Client: Here is the target, an aminomethyltransferase C-terminal domain-containing protein from Actinomycetota: MVACQPDNGSVVPEEAAQILRSGTTEIVGRVTSSRMSPTLNRSICLAQVTKEFAAPGTSLEVLLVSGERITATVQEHHAHFDPEGVRLRG

And here is the starting nanobody: QVQLQESGGGLVQPGGSLRLSCAASGLTGNYLFMSWYRQAPGKERELVATTSYESGSTQYADSVKGRFTISRDNAKNTVSLQMNSLKPEDTAVYYCNLMLVERGRLAEYWGQGTQVTVSS

A model of the two together, with the target as the first chain:
Amino acid sequence: MVACQPDNGSVVPEEAAQILRSGTTEIVGRVTSSRMSPTLNRSICLAQVTKEFAAPGTSLEVLLVSGERITATVQEHHAHFDPEGVRLRG
Amino acid sequence: QVQLQESGGGLVQPGGSLRLSCAASGLTGNYLFMSWYRQAPGKERELVATTSYESGSTQYADSVKGRFTISRDNAKNTVSLQMNSLKPEDTAVYYCNLMLVERGRLAEYWGQGTQVTVSS
Repeated sequence: MVACQPDNGSVVPEEAAQILRSGTTEIVGRVTSSRMSPTLNRSICLAQVTKEFAAPGTSLEVLLVSGERITATVQEHHAHFDPEGVRLRG
Repeated sequence: QVQLQESGGGLVQPGGSLRLSCAASGLTGNYLFMSWYRQAPGKERELVATTSYESGSTQYADSVKGRFTISRDNAKNTVSLQMNSLKPEDTAVYYCNLMLVERGRLAEYWGQGTQVTVSS
């Protein structure tokens, strides 16, 4: 499971949204959690993706219910997955 | 192969109603969204309404909220659009759209379109 951020921080994808390899129709994962972060003032997501696409900085596309694909970027996994969950705000 | 067939278009006076229907045939994949789009002459195609298979949620363009209702019959893979209080601005070709996952890939299918004309 990785953290990712939509490049358009005003968009909050639905939970279970499909994740595509950028520029393709290949499904590589799903959004597992999605919300607007009041601390970061932008959307943030957790996702399950195949290991190939889990590296921080990886560009992904998230499929919205409108049928649009938005770009999202995988974040530093260890920075967002602190076991206590309190090291990072938001 | 998935095929989409729209029906129910026509000429109607302002304030009138129409009900569009889109029948999907072909058995494949996991359906994600069934949607209606429209395109007026000289304009870009725009999303009108969509319904999500997974969440059951619906979304509408602001210009049609409160007037249009999308619904689906999962047993027949049919989506309908009830269009009430029609305005001349609603004149367009309306297209049915289906998005689904086939063999790990996103697939998108379009119908051929049905004309809706709202005129006195």

Where do they meet?

Consultant: The target offers strand residues, including Q18, L20 and L63, and loop residues, including E14, T25 to I27, V65 and S66. All structures and all gains, losses and ties here are computed estimates, not measurements. Numbering is sequential along each chain, not by an antibody scheme. Substitutions are always in the binder, and the best design so far is the parent sequence.

Client: What does L106P do? In CDR3, L106 packs against target L20, T25 and L63, and forms a backbone hydrogen bond with T25.

Consultant: It is predicted to destabilize the complex greatly, leaving no reliable pose. Proline lacks an amide hydrogen and restricts the backbone, which probably spoils the pairing with T25.

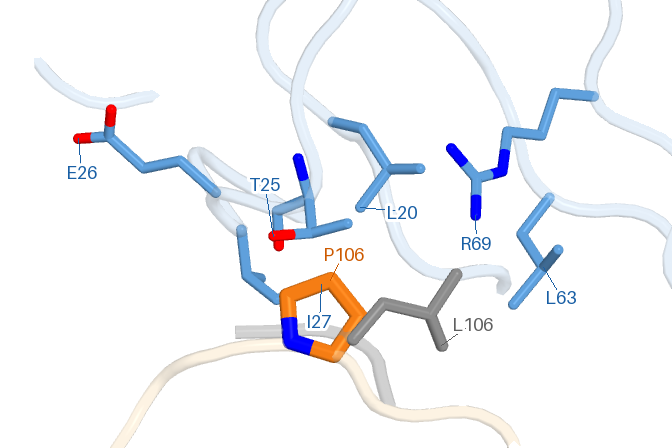
L106P overlaid on the parent pose near L20, T25 and L63, with the old side chain gray, the new one orange and target residues blue. In every panel, a dashed line is a polar contact in that particular model; the text goes by what most predictions agree on, which may be fewer bonds.

Client: And E54H+S57R+R105E+L106A? In CDR2, E54 forms a salt bridge with target R30 and S57 hydrogen-bonds to target E14. R105, like L106, touches target T25.

Consultant: Predicted affinity falls steeply, and the binder's placement becomes uncertain. Losing the salt bridge or the leucine's bulk could each contribute.

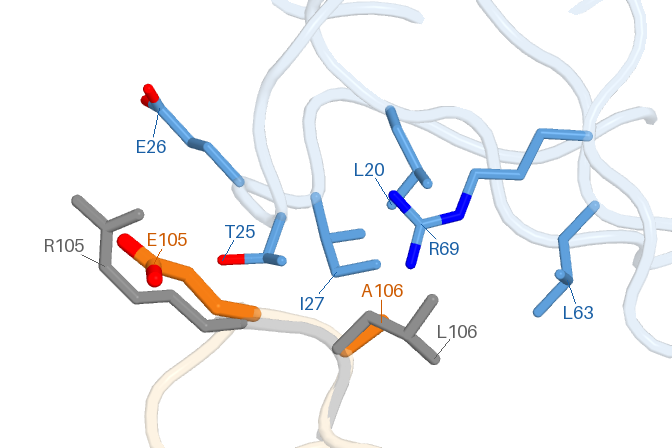
L106A and R105E on the parent pose, near target L20, T25 and E26.

Client: What about Q59T+V101M+G104I+R105F? Q59 touches target V65, V101 target I27 and R105 target T25, while G104 pairs with I27's backbone.

Consultant: This design scores far below the parent sequence, with no dependable pose. Branched isoleucine may not tolerate glycine's backbone shape, though that change is not isolated.

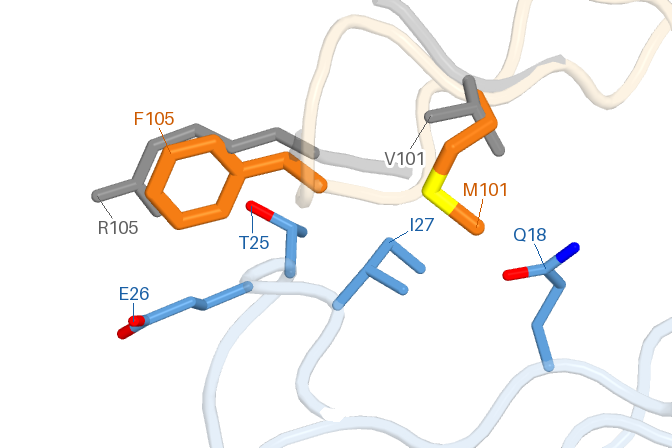
R105F and V101M on the parent pose, near target T25 and I27.

Client: F33, in CDR1, lies against target L63, L64 and V65. What happens with F33T?

Consultant: It is predicted to stabilize the complex and joins the parent sequence. Threonine touches only V65, so fewer contacts can be better; perhaps the ring fits this patch awkwardly.

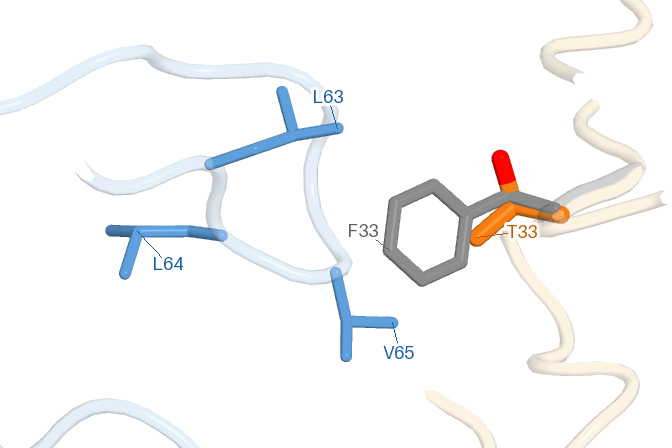
F33T beside target L63, L64 and V65.

Client: Then T33L+V101N, where T33 touches target V65 and V101 target I27?

Consultant: Predicted affinity rises, and both carry forward. L33 reaches L63 as well as V65, plausibly covering these hydrophobic residues without a rigid ring, and N101 still meets I27. The gain, which may come from either, survives losing binder Y37's hydrogen bond to target S66, the E54 salt bridge and Q59's contact.

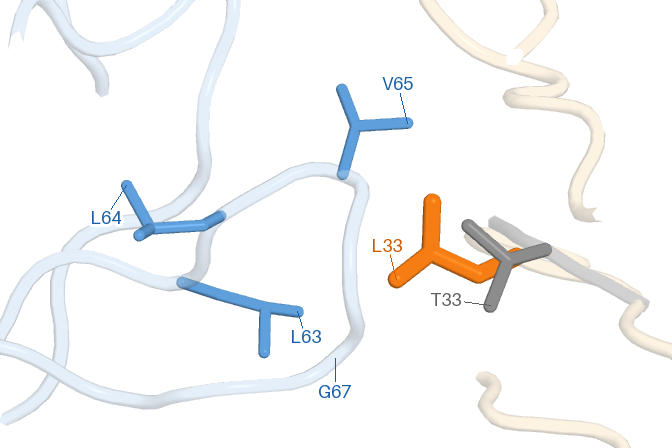
T33L beside target L63 and V65.

Client: How about T28I+G29S+L33F+N101V? T28 and G29 have no lasting target contact; L33 covers target L63 and V65, and N101 touches I27.

Consultant: It scores well below the parent sequence. Positions 28 and 29 still make no stable contact, V101 keeps I27, F33 adds L64, and Q59 regains V65. Restoring the starting residues at 33 and 101 may undo earlier gains.

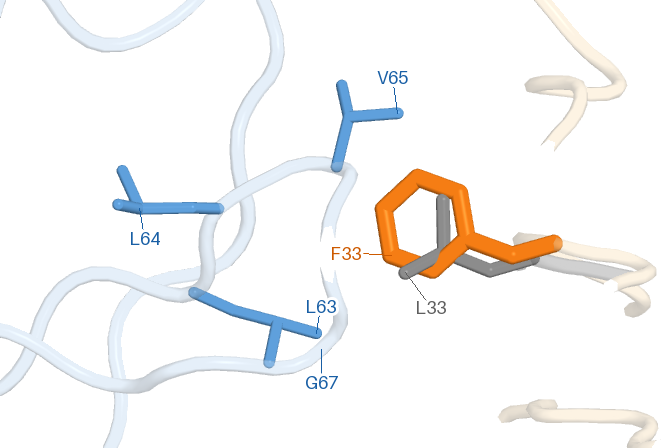
L33F beside target L63, L64 and V65.

Client: And L33I+S57G+N101D+L106M? The old residues meet the target at L63 and V65, at E14, at I27, and at L20, L63 and T25, respectively.

Consultant: Predicted affinity drops sharply, and no clear pose emerges. Glycine cannot make serine's side-chain hydrogen bond, and aspartate puts charge beside hydrophobic I27; either might hurt.

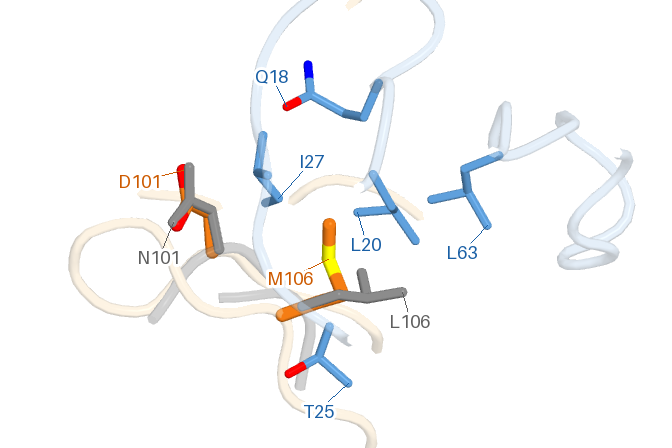
L106M and N101D on the parent pose, near target L20, I27 and L63.

Client: S55 hydrogen-bonds to target E14, N101 and G104 meet target I27, and L106 rests on target L20 and L63. What of S55D+N101Q+G104R+L106F?

Consultant: They are predicted to destabilize the complex severely, with no trustworthy pose. Aspartate could repel E14, and the larger CDR3 residues could crowd the backbone pairing.

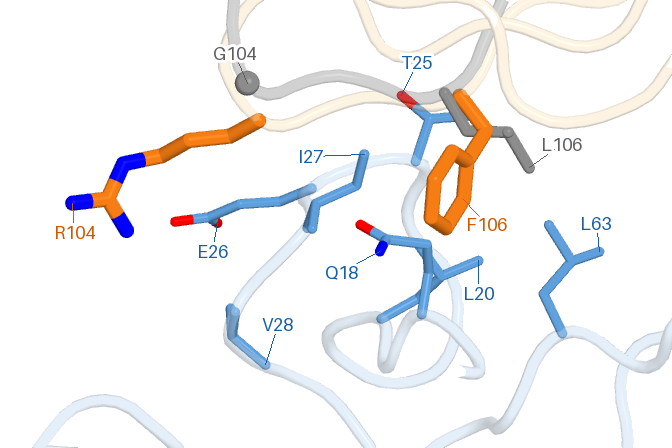
L106F and G104R on the parent pose, near target L20, T25 and I27.

Client: What about L33I+S57R+N101K+R105E? These replace contacts with target L63 and V65, E14, I27, and T25, to which R105 now hydrogen-bonds.

Consultant: The design scores far below the parent sequence and has no settled pose. Arginine near E14 might seem complementary, but with three charge changes together the cause is unclear.

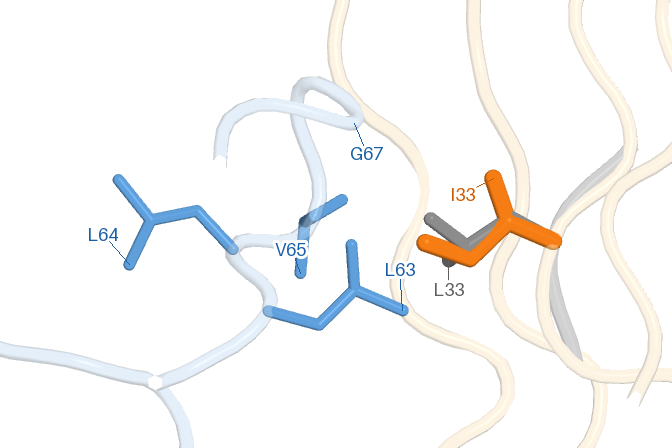
L33I on the parent pose, near target L63 and V65.

Client: And L33F+E54Y? L33 covers target L63 and V65, and E54 now rests against target A16.

Consultant: Predicted affinity falls substantially. Y54 keeps A16, F33 adds L64 and Q59 regains V65, but binder M99 loses target L63. The ring at 33 may disturb neighboring packing, although tyrosine could share the blame.

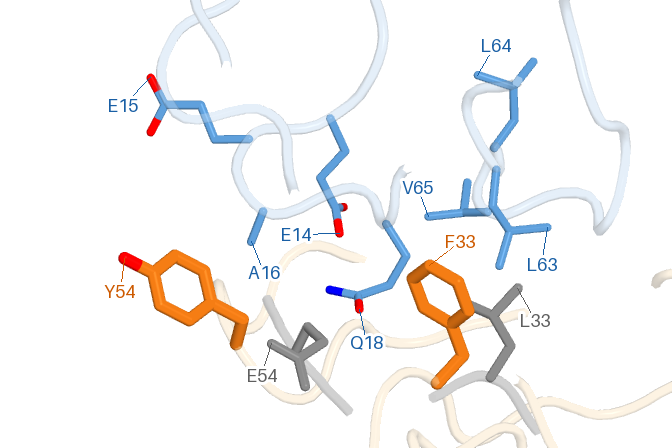
L33F and E54Y near target A16, L63 and V65.

Client: What does S55R+L106F do to the hydrogen bond with target E14 and the packing against target L20 and L63?

Consultant: The pair is predicted to destabilize the complex strongly. Without a credible pose I can only suggest that one or both residues are too bulky.

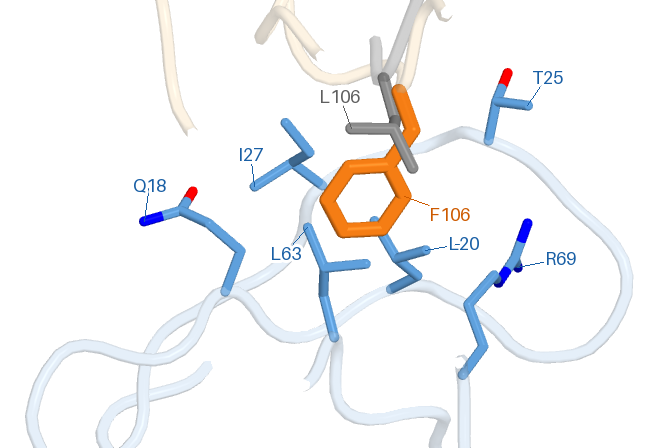
L106F on the parent pose, near target L20 and L63.

Client: And R105P alone, replacing the hydrogen bond to target T25?

Consultant: Predicted affinity falls steeply, and the pose is unresolved. Position 105 lies between two residues that pair with the target's backbone, so proline probably distorts that stretch.

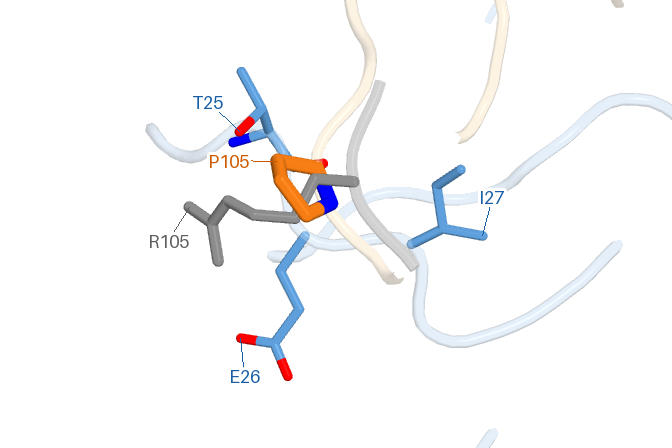
R105P on the parent pose, near target T25, E26 and I27.

Client: How about L33W+E54W+S55H+Q59Y? The first three meet target L63 and V65, A16, and E14; Q59 only grazes target V65 and S66.

Consultant: It scores far below the parent sequence. W33 adds L64, W54 keeps A16, Y59 settles against V65 and S66, and R105 reaches target E26. However, H55 trades the E14 hydrogen bond for contact with target E15, and M99 again loses L63. Added bulk seems to displace useful contacts.

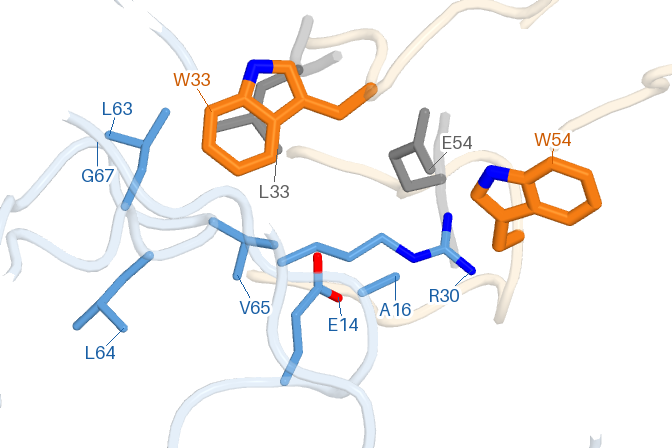
L33W and E54W near target A16, L63, L64 and V65.

Client: What about R105T at that hydrogen bond to target T25?

Consultant: Predicted affinity is essentially unchanged, so the parent sequence stays. Threonine simply packs against T25, suggesting that arginine's charge and hydrogen bond are dispensable.

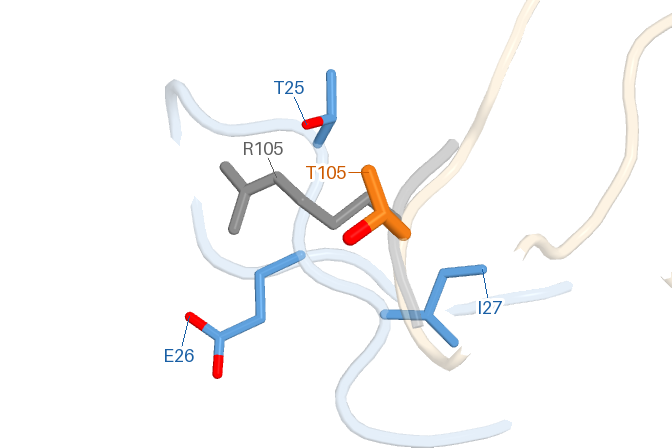
R105T beside target T25 and E26.

Client: And E54Q+S55G+S57N+L106V? E54 touches target A16, both serines hydrogen-bond to target E14, and L106 meets target L20, L63 and T25.

Consultant: This design is predicted to stabilize the complex and becomes the parent sequence. Q54 and G55 only brush the target, while N57 keeps the E14 bond. V106 retains L20 and the T25 backbone bond, exchanging L63 for I27. Q59 regains V65, and R105 touches E26. Valine's liking for extended backbones may help, as may removing an acid near E14, but neither is isolated.

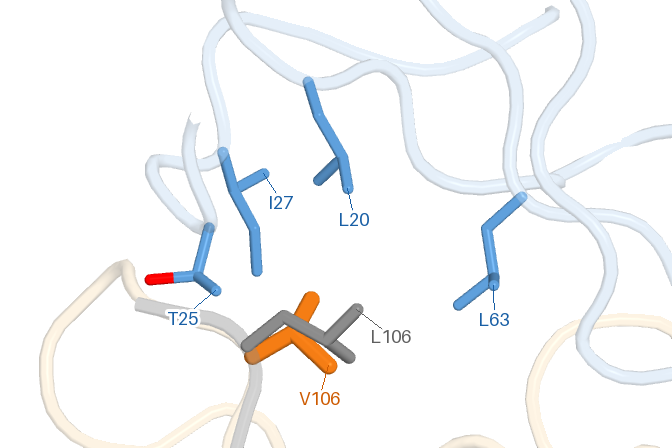
L106V among target L20, T25, I27 and L63.

Client: With R105 now against target E26, what does R105H do?

Consultant: It scores about level with the parent sequence and is not kept. Histidine touches T25 and E26 and hydrogen-bonds to T25, again suggesting a tolerant position.

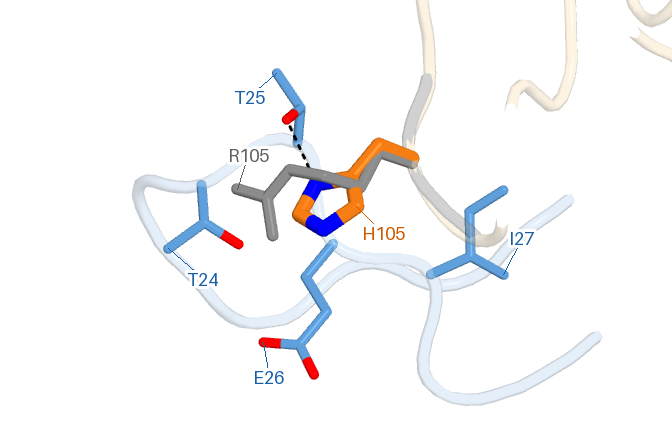
R105H beside target T25 and E26.

Client: And N57T, where asparagine hydrogen-bonds to target E14?

Consultant: Predicted affinity holds roughly steady, and N57 stays. Threonine keeps the bond and adds packing against E14 and target V65, so either small donor seems adequate.

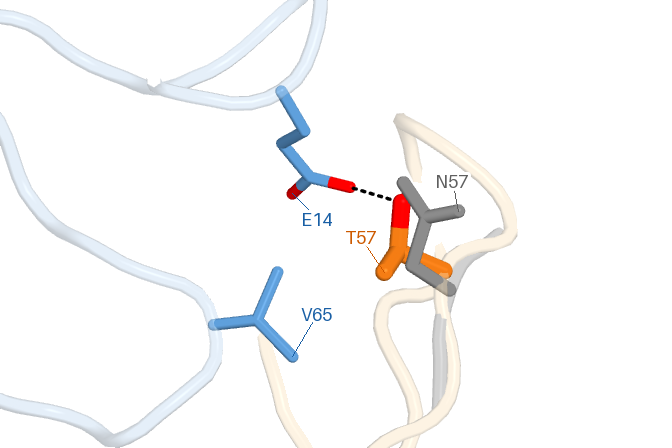
N57T between target E14 and V65.

Client: What of G55N+V106A? G55 skims target E14 and E15; V106 packs against target L20 and I27 and pairs with T25.

Consultant: The design scores far below the parent sequence. N55 gains a hydrogen bond to E15's backbone, while A106 keeps T25 and I27 but loses L20. That lost hydrophobic contact is a plausible cause, though asparagine may contribute.

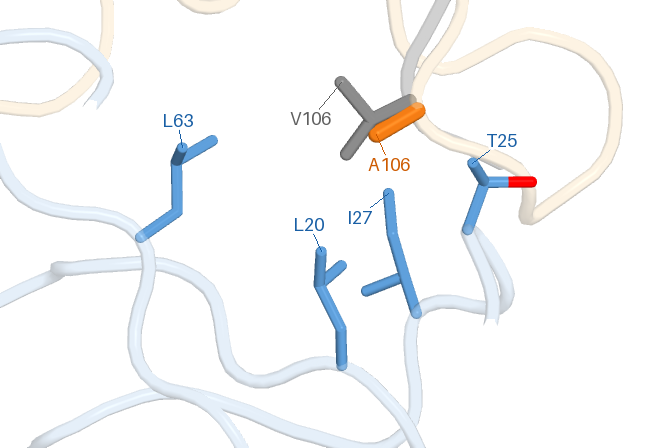
V106A near target L20, T25 and I27.

Client: And L33F+S52A+Q54E+N101V? L33 covers target L63 and V65, S52 hydrogen-bonds to target E14 and touches V65, Q54 grazes target A16 and Q18, and N101 meets target I27.

Consultant: Predicted affinity falls markedly. F33 adds L64 and V101 keeps I27, but A52 and E54 have no lasting contacts, and V106 shifts from L20 to L63. Losing serine's hydroxyl and the L20 contact may both matter.

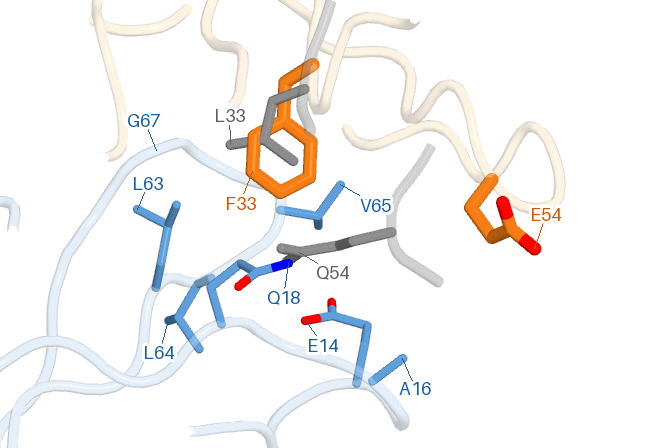
L33F and Q54E near target A16, Q18, L63 and V65.

Client: Which design is best overall?

Consultant: The one carrying F33L+E54Q+S55G+S57N+V101N+L106V, which scores far above the start and has a confidently predicted interface: QVQLQESGGGLVQPGGSLRLSCAASGLTGNYLLMSWYRQAPGKERELVATTSYQGGNTQYADSVKGRFTISRDNAKNTVSLQMNSLKPEDTAVYYCNLMLNERGRVAEYWGQGTQVTVSS

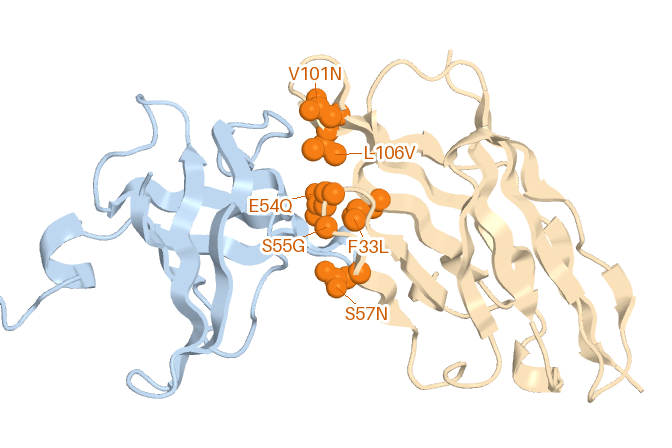
The final complex, with the target pale blue, the binder pale orange and side chains that differ from the start as orange spheres.

Client: So what does this target want from a binder?

Consultant: The predictions favor CDR3 backbone pairing, from G104 to target I27 and from position 106 to target T25, with valine or leucine at 106 reaching target L20. Position 105 accepts arginine, threonine or histidine, and N101 sits against I27 in the best design.

Target L63 and V65 suit a moderate, nonaromatic side chain such as L33, supported by binder M99 on L63 and binder T50 and Q59 on V65. Target E14 suits small neutral donors: serine at 52, and asparagine or threonine at 57.

The predictions argue against proline at 105 or 106. They also disfavor aromatics at 33, phenylalanine or alanine at 106, and replacing G104, though that evidence comes mostly from combined substitutions.